Scientist: The target is a ThiS family protein from Pseudomonas, possibly just one domain of it, and the binder is a 64-residue minibinder.

Target sequence: MPQIIIASQFADLTNGRKTWALPCANALQLMEGLRVDEPLLYSAIVEGDYRLKPFISLVIDDIPYADEEQWSEIPLNAHSTALIISAVAGG

Starting binder: SSAEEGLREYIKYLNRRSLKRLSVEALRRYLRQLEAIARRYPSLESIARPHIEAIRRLIEEKEQ

The predicted pose of the binder on its target:
Amino acid sequence: MPQIIIASQFADLTNGRKTWALPCANALQLMEGLRVDEPLLYSAIVEGDYRLKPFISLVIDDIPYADEEQWSEIPLNAHSTALIISAVAGG
Amino acid sequence: SSAEEGLREYIKYLNRRSLKRLSVEALRRYLRQLEAIARRYPSLESIARPHIEAIRRLIEEKEQ
Repeated sequence: MPQIIIASQFADLTNGRKTWALPCANALQLMEGLRVDEPLLYSAIVEGDYRLKPFISLVIDDIPYADEEQWSEIPLNAHSTALIISAVAGG
Repeated sequence: SSAEEGLREYIKYLNRRSLKRLSVEALRRYLRQLEAIARRYPSLESIARPHIEAIRRLIEEKEQ
């Protein structure tokens, strides 16, 4: 199962959890899974129709994604990692 | 500041990677993100600049 990793600044939104597994086959399913499972985190990092907020980076298997992407075309497999990090803390 | 702390954590993440192994596409994505931070937060430009320059050099080397 893909591993989700979040930067420490987001840990309060997930009850202190910084790493967990989330079943998903692509980045769209990843974002949909976050929307359901971690709605506070989701609303902190996503705006509109699956657009990452400014300076939020979703790093999947060493490739950083930002803003808008064709999320369903970005695959994840059982060994994948997805890091959610902000290059600017929100305050 | 919180913005400075966020950028330093992002840079710490980048430093743990083998940037030389990354594709030009991945490097350009990191470069765009660092450049956007430097434009939005001019006070952080000096922290971002060495990493921007290093990534630009890697891209140039790979495209030669």

Where do they meet?

Colleague: On the target's strands and adjoining loops, within F55 to E69 and L83 to G90, which the binder covers mainly with its first two helices. All structures and outcomes here are computed predictions, with no experimental check.

Scientist: Each swap goes into the best design so far, the parent. Binder L14, in helix 1, has no steady target contact. Does L14F show enhanced predicted affinity over the start?

Colleague: Yes, greatly enhanced, and it becomes the parent. F14 rests against target V59 and P64, probably reaching a hydrophobic patch that leucine cannot. Binder Y10 gains a hydrogen bond to target S57, and binder A3 a backbone one to target A89, while binder Y30 eases off P64.

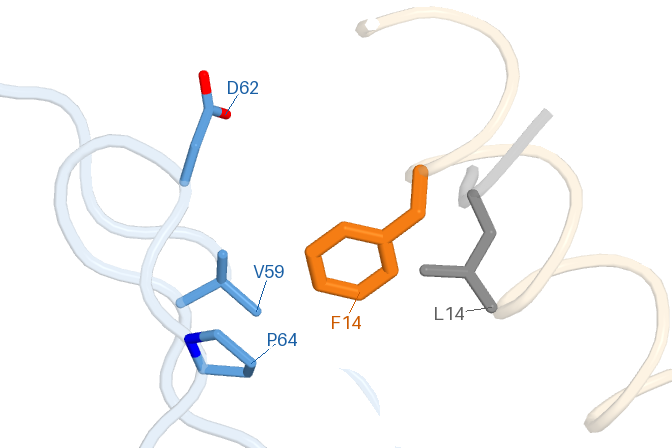
L14F near target V59, D62 and P64, with the old side chain gray, the new one orange and target residues blue. In every panel, a dashed line is a polar contact in that particular model; the text follows the consensus of the predictions, so the two can differ.

Scientist: Binder E25, in helix 2, only grazes target I63 and Y65. Does E25R disrupt association?

Colleague: Yes, predicted association is disrupted, so the parent stays. Arginine grazes the same pair, but binder A3 loses its backbone bond and binder Q33 loses contact with target P64 and A66. The charge reversal may act indirectly.

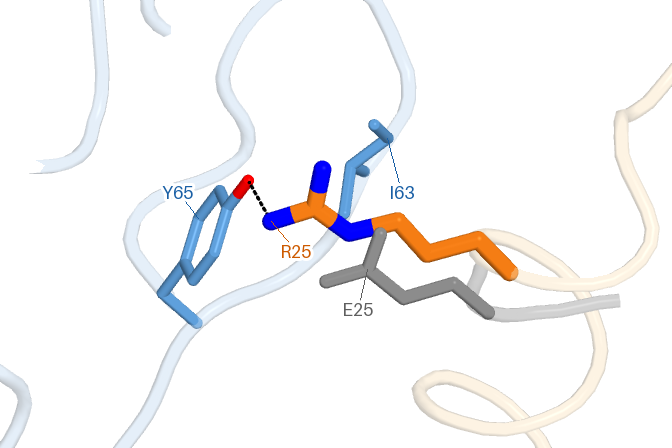
E25R beside target I63 and Y65.

Scientist: Binder Y30, in helix 2, now just brushes target P64. Is Y30W better, worse or the same for binding?

Colleague: Far worse, as modelled. Tryptophan meets target V59 and P64 and hydrogen-bonds to the backbone of D62, but binder F14 loses both its partners, and A3 its backbone bond. The larger ring seems to displace F14.

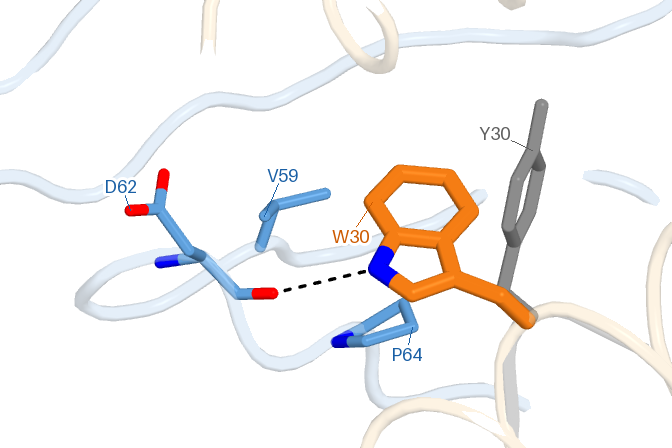
Y30W with target V59, D62 and P64.

Scientist: Binder S2, at the start of helix 1, lightly touches target A89, G90 and G91. Does S2I hurt or help?

Colleague: Neither, by prediction, so serine stays. Isoleucine settles against target A89, while binder Q33 loses its contacts with target P64 and A66. The gain and losses may offset each other.

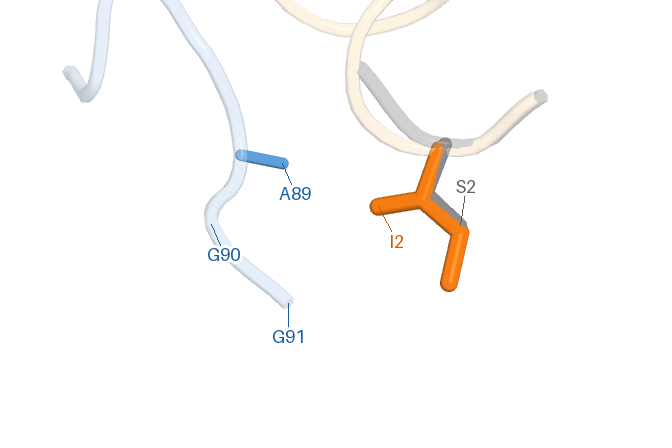
S2I near target A89, G90 and G91.

Scientist: Binder Q33, in helix 2, hydrogen-bonds to target S57 and the backbone of P64, and lies against A66. Does Q33A enhance affinity over the parent?

Colleague: No, predicted affinity is sharply diminished. Alanine makes no steady contact, and binder Y10 no longer leans on target S57. A lone methyl group probably leaves a gap in the interface.

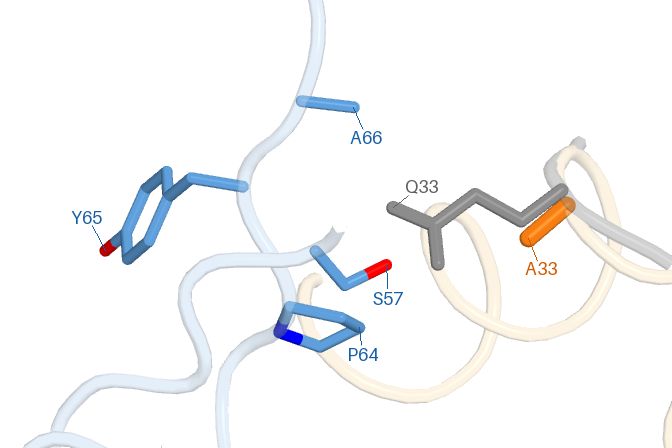
Q33A with target S57, P64, Y65 and A66.

Scientist: Does Q33M, replacing that same hydrogen-bonding glutamine, disrupt association?

Colleague: No, predicted association is promoted, and the parent now carries L14F and Q33M. Methionine lies against target F55 and A87, although binder A3 loses its backbone bond. Taken with alanine, this suggests the position needs enough length to reach the target, and that a flexible hydrophobic chain can more than repay the lost hydrogen bonds.

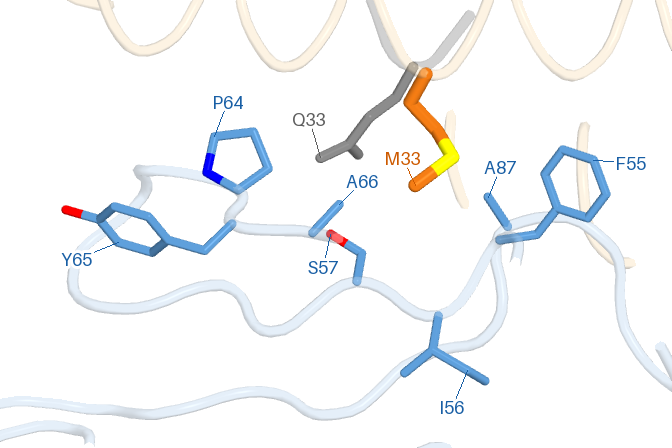
Q33M among target F55, S57, P64, A66 and A87.

Scientist: In this parent, binder E25 still skims target I63 and Y65. Is E25R better, worse or the same here?

Colleague: Far worse in predicted binding. Arginine skims only Y65, binder R29 moves its salt bridge from target E69 to E68, and binder Y10 loses its bond to target S57. A positive charge one helical turn from R29 may repel it.

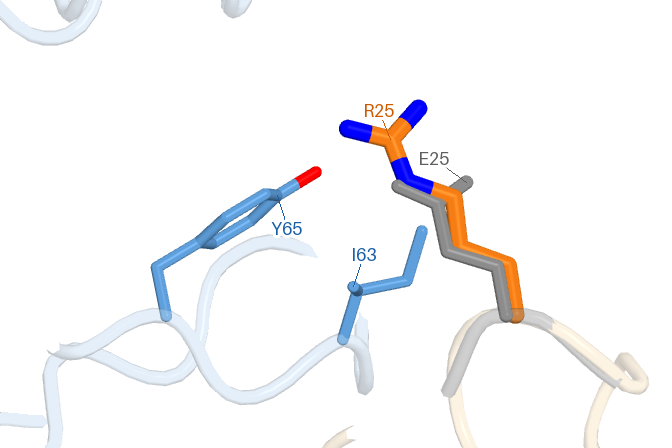
E25R in the M33 parent, beside target I63 and Y65.

Scientist: Binder G6, in helix 1, makes glancing contact with target S86 through A89. Say whether G6T hurts or helps.

Colleague: It hurts predicted binding badly. The binder can no longer be placed reliably, so there are no new contacts to read. Glycine probably lets the helix approach closely, leaving no room for a branched side chain.

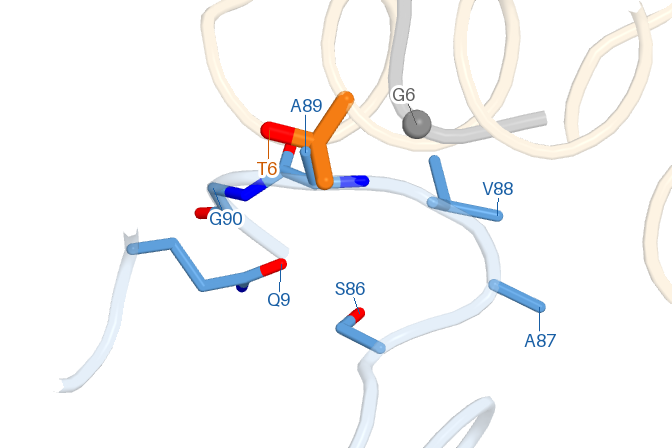
G6T laid onto the parent's pose, near target Q9 and S86 through G90.

Scientist: Binder S2 now sits at the fringe of target A89 and G90. Does S2I enhance affinity over this parent?

Colleague: No, computed affinity is comparable, and the swap is left out. Isoleucine again meets A89, with no other contact changes. Hydrophobic contact at this helix tip appears to be worth little.

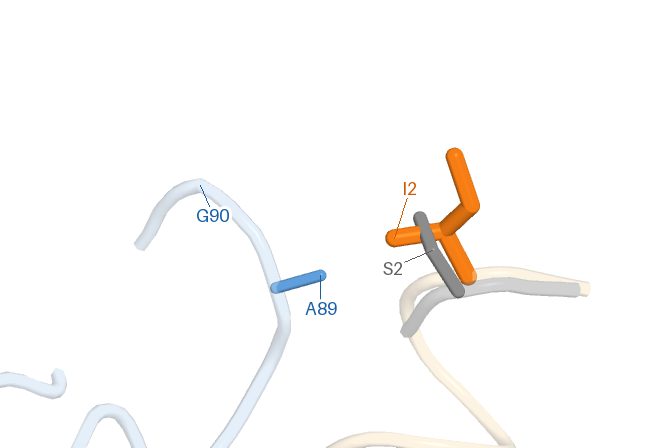
S2I in the M33 parent, near target A89 and G90.

Scientist: Binder Y13, in helix 1, rests on target V59 and L83. Does Y13I disrupt association?

Colleague: No, predicted association is about unchanged, and tyrosine stays. Isoleucine contacts target L83 and I85, binder F14 loses target V59, and binder R29 trades target E69 for E68. These nonpolar strand residues seem to accept either an aromatic or an aliphatic partner.

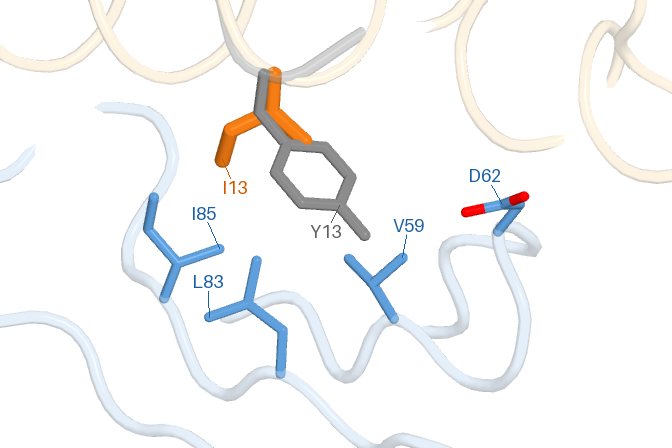
Y13I with target V59, D62, L83 and I85.

Scientist: Binder F14 covers target V59 and P64. Is F14G better, worse or the same as the parent?

Colleague: Far worse, by prediction, with no dependable bound arrangement. Glycine removes the ring and may also loosen the helix. Together with leucine, it suggests that this patch needs a bulky side chain.

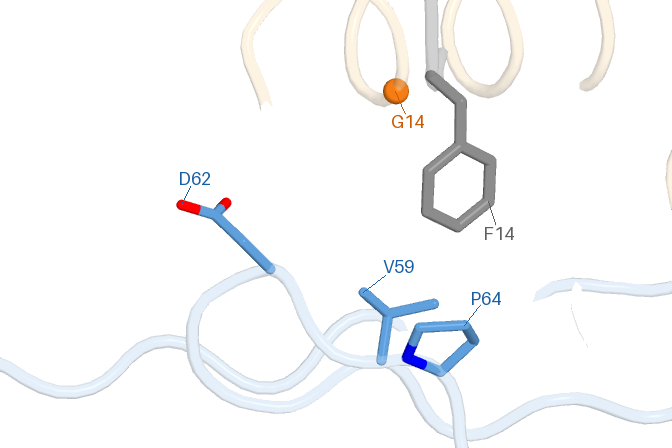
F14G near target V59, D62 and P64.

Scientist: Binder R21, in the loop between those helices, has no lasting target contact. Does R21K hurt or help?

Colleague: Neither, as computed, so the parent stands. Lysine makes no steady contact either. Keeping the positive charge away from the interface presumably changes little.

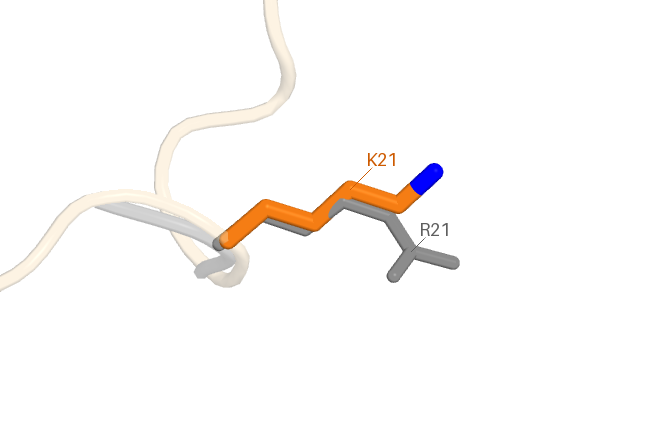
R21K, with no target residue close enough to draw.

Scientist: Back to binder Y30 and its faint contact with target P64. Does Y30Q enhance affinity?

Colleague: No, modelled affinity is greatly diminished. Glutamine sits against P64, but binder R29 loses that contact and binder Y10 its bond to target S57. Both replacements touch the target more yet fare worse, so tyrosine may serve to hold neighbouring side chains in place.

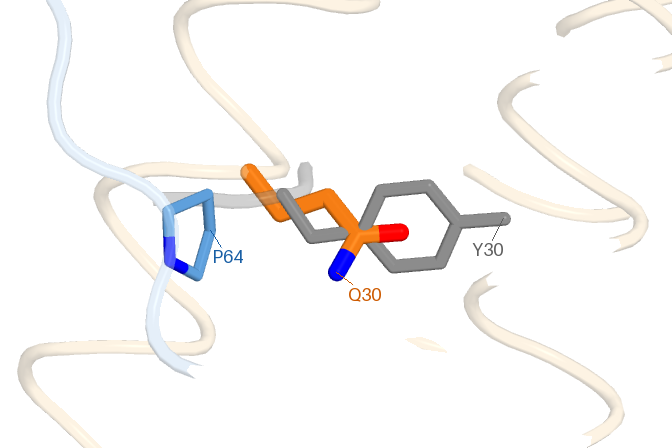
Y30Q beside target P64.

Scientist: Binder E25 has only marginal contact with target I63 and Y65. Does E25L disrupt association?

Colleague: Yes, predicted association is disrupted. Leucine nestles against I63 and nothing else is lost, so the contacts don't explain it. Since arginine also does worse, glutamate's negative charge may matter, perhaps by steadying binder R29.

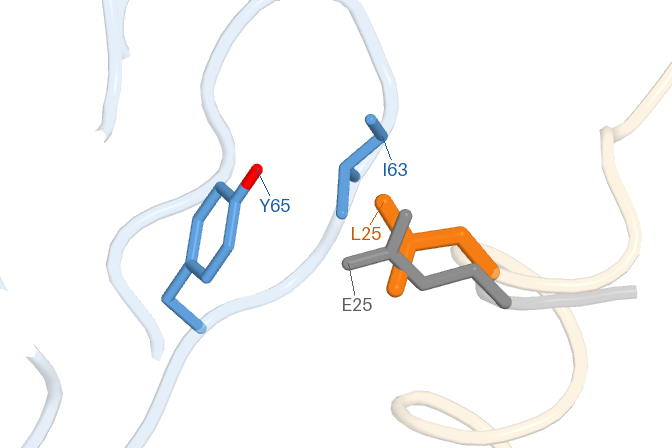
E25L with target I63 and Y65.

Scientist: Binder Y10, in helix 1, lies across target S57, I85 and A87 and hydrogen-bonds to S57. Is Y10L better, worse or the same?

Colleague: Far worse for predicted binding, and the binder's position becomes uncertain. Leucine has neither the broad ring nor the hydroxyl. Either loss could be responsible, and this swap cannot separate them.

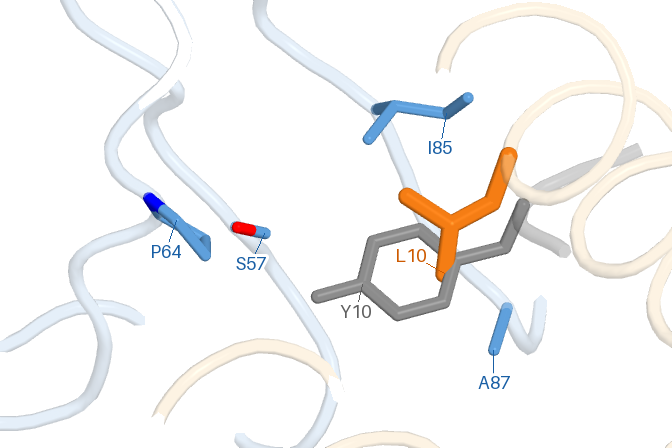
Y10L with target S57, P64, I85 and A87.

Scientist: Binder A26, in helix 2, sits against target I63. Say whether A26M hurts or helps.

Colleague: It is predicted to hurt severely. Methionine reaches target D62 as well as I63, but binder Y10 loses target S57 and binder F14 loses target V59. Extra bulk at a snug spot probably pushes those rings out of place.

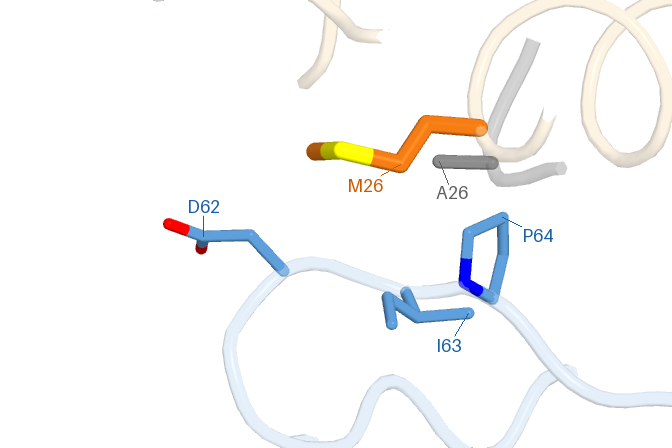
A26M near target D62, I63 and P64.

Scientist: Which design is best overall?

Colleague: The one carrying L14F and Q33M. It is predicted to bind far better than the start, with a confidently modelled interface.

Its sequence: SSAEEGLREYIKYFNRRSLKRLSVEALRRYLRMLEAIARRYPSLESIARPHIEAIRRLIEEKEQ

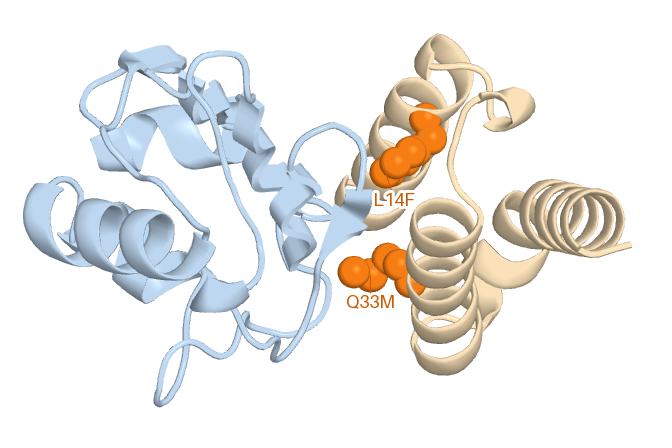
The final complex, with the target pale blue, the binder pale orange and the changed side chains, F14 and M33, as orange spheres.

Scientist: So what does this target want from a binder?

Colleague: The predictions favor hydrophobic cover from both helices. On helix 1, that means an aromatic F14 over target V59 and P64, and Y10 across target I85 and A87 with its hydrogen bond to S57. Binder position 13 accepts tyrosine or isoleucine. On helix 2, a long nonpolar M33 reaches target F55 and A87, alongside binder I37 and the loop residue Y41, which cover target F55 and V88.

The best design also keeps salt bridges from binder R17 and R29 to target D62 and E69, respectively, and a backbone hydrogen bond from binder L7 to target A87, though no swap tests these directly.

Scientist: And what should a binder avoid?

Colleague: The predictions disfavor adding bulk at binder G6 or A26, trimming positions 10, 14 or 33, and replacing E25 or Y30, even though those two hardly meet the target. They favor added contact where it fills open space and leaves Y10 and F14 seated.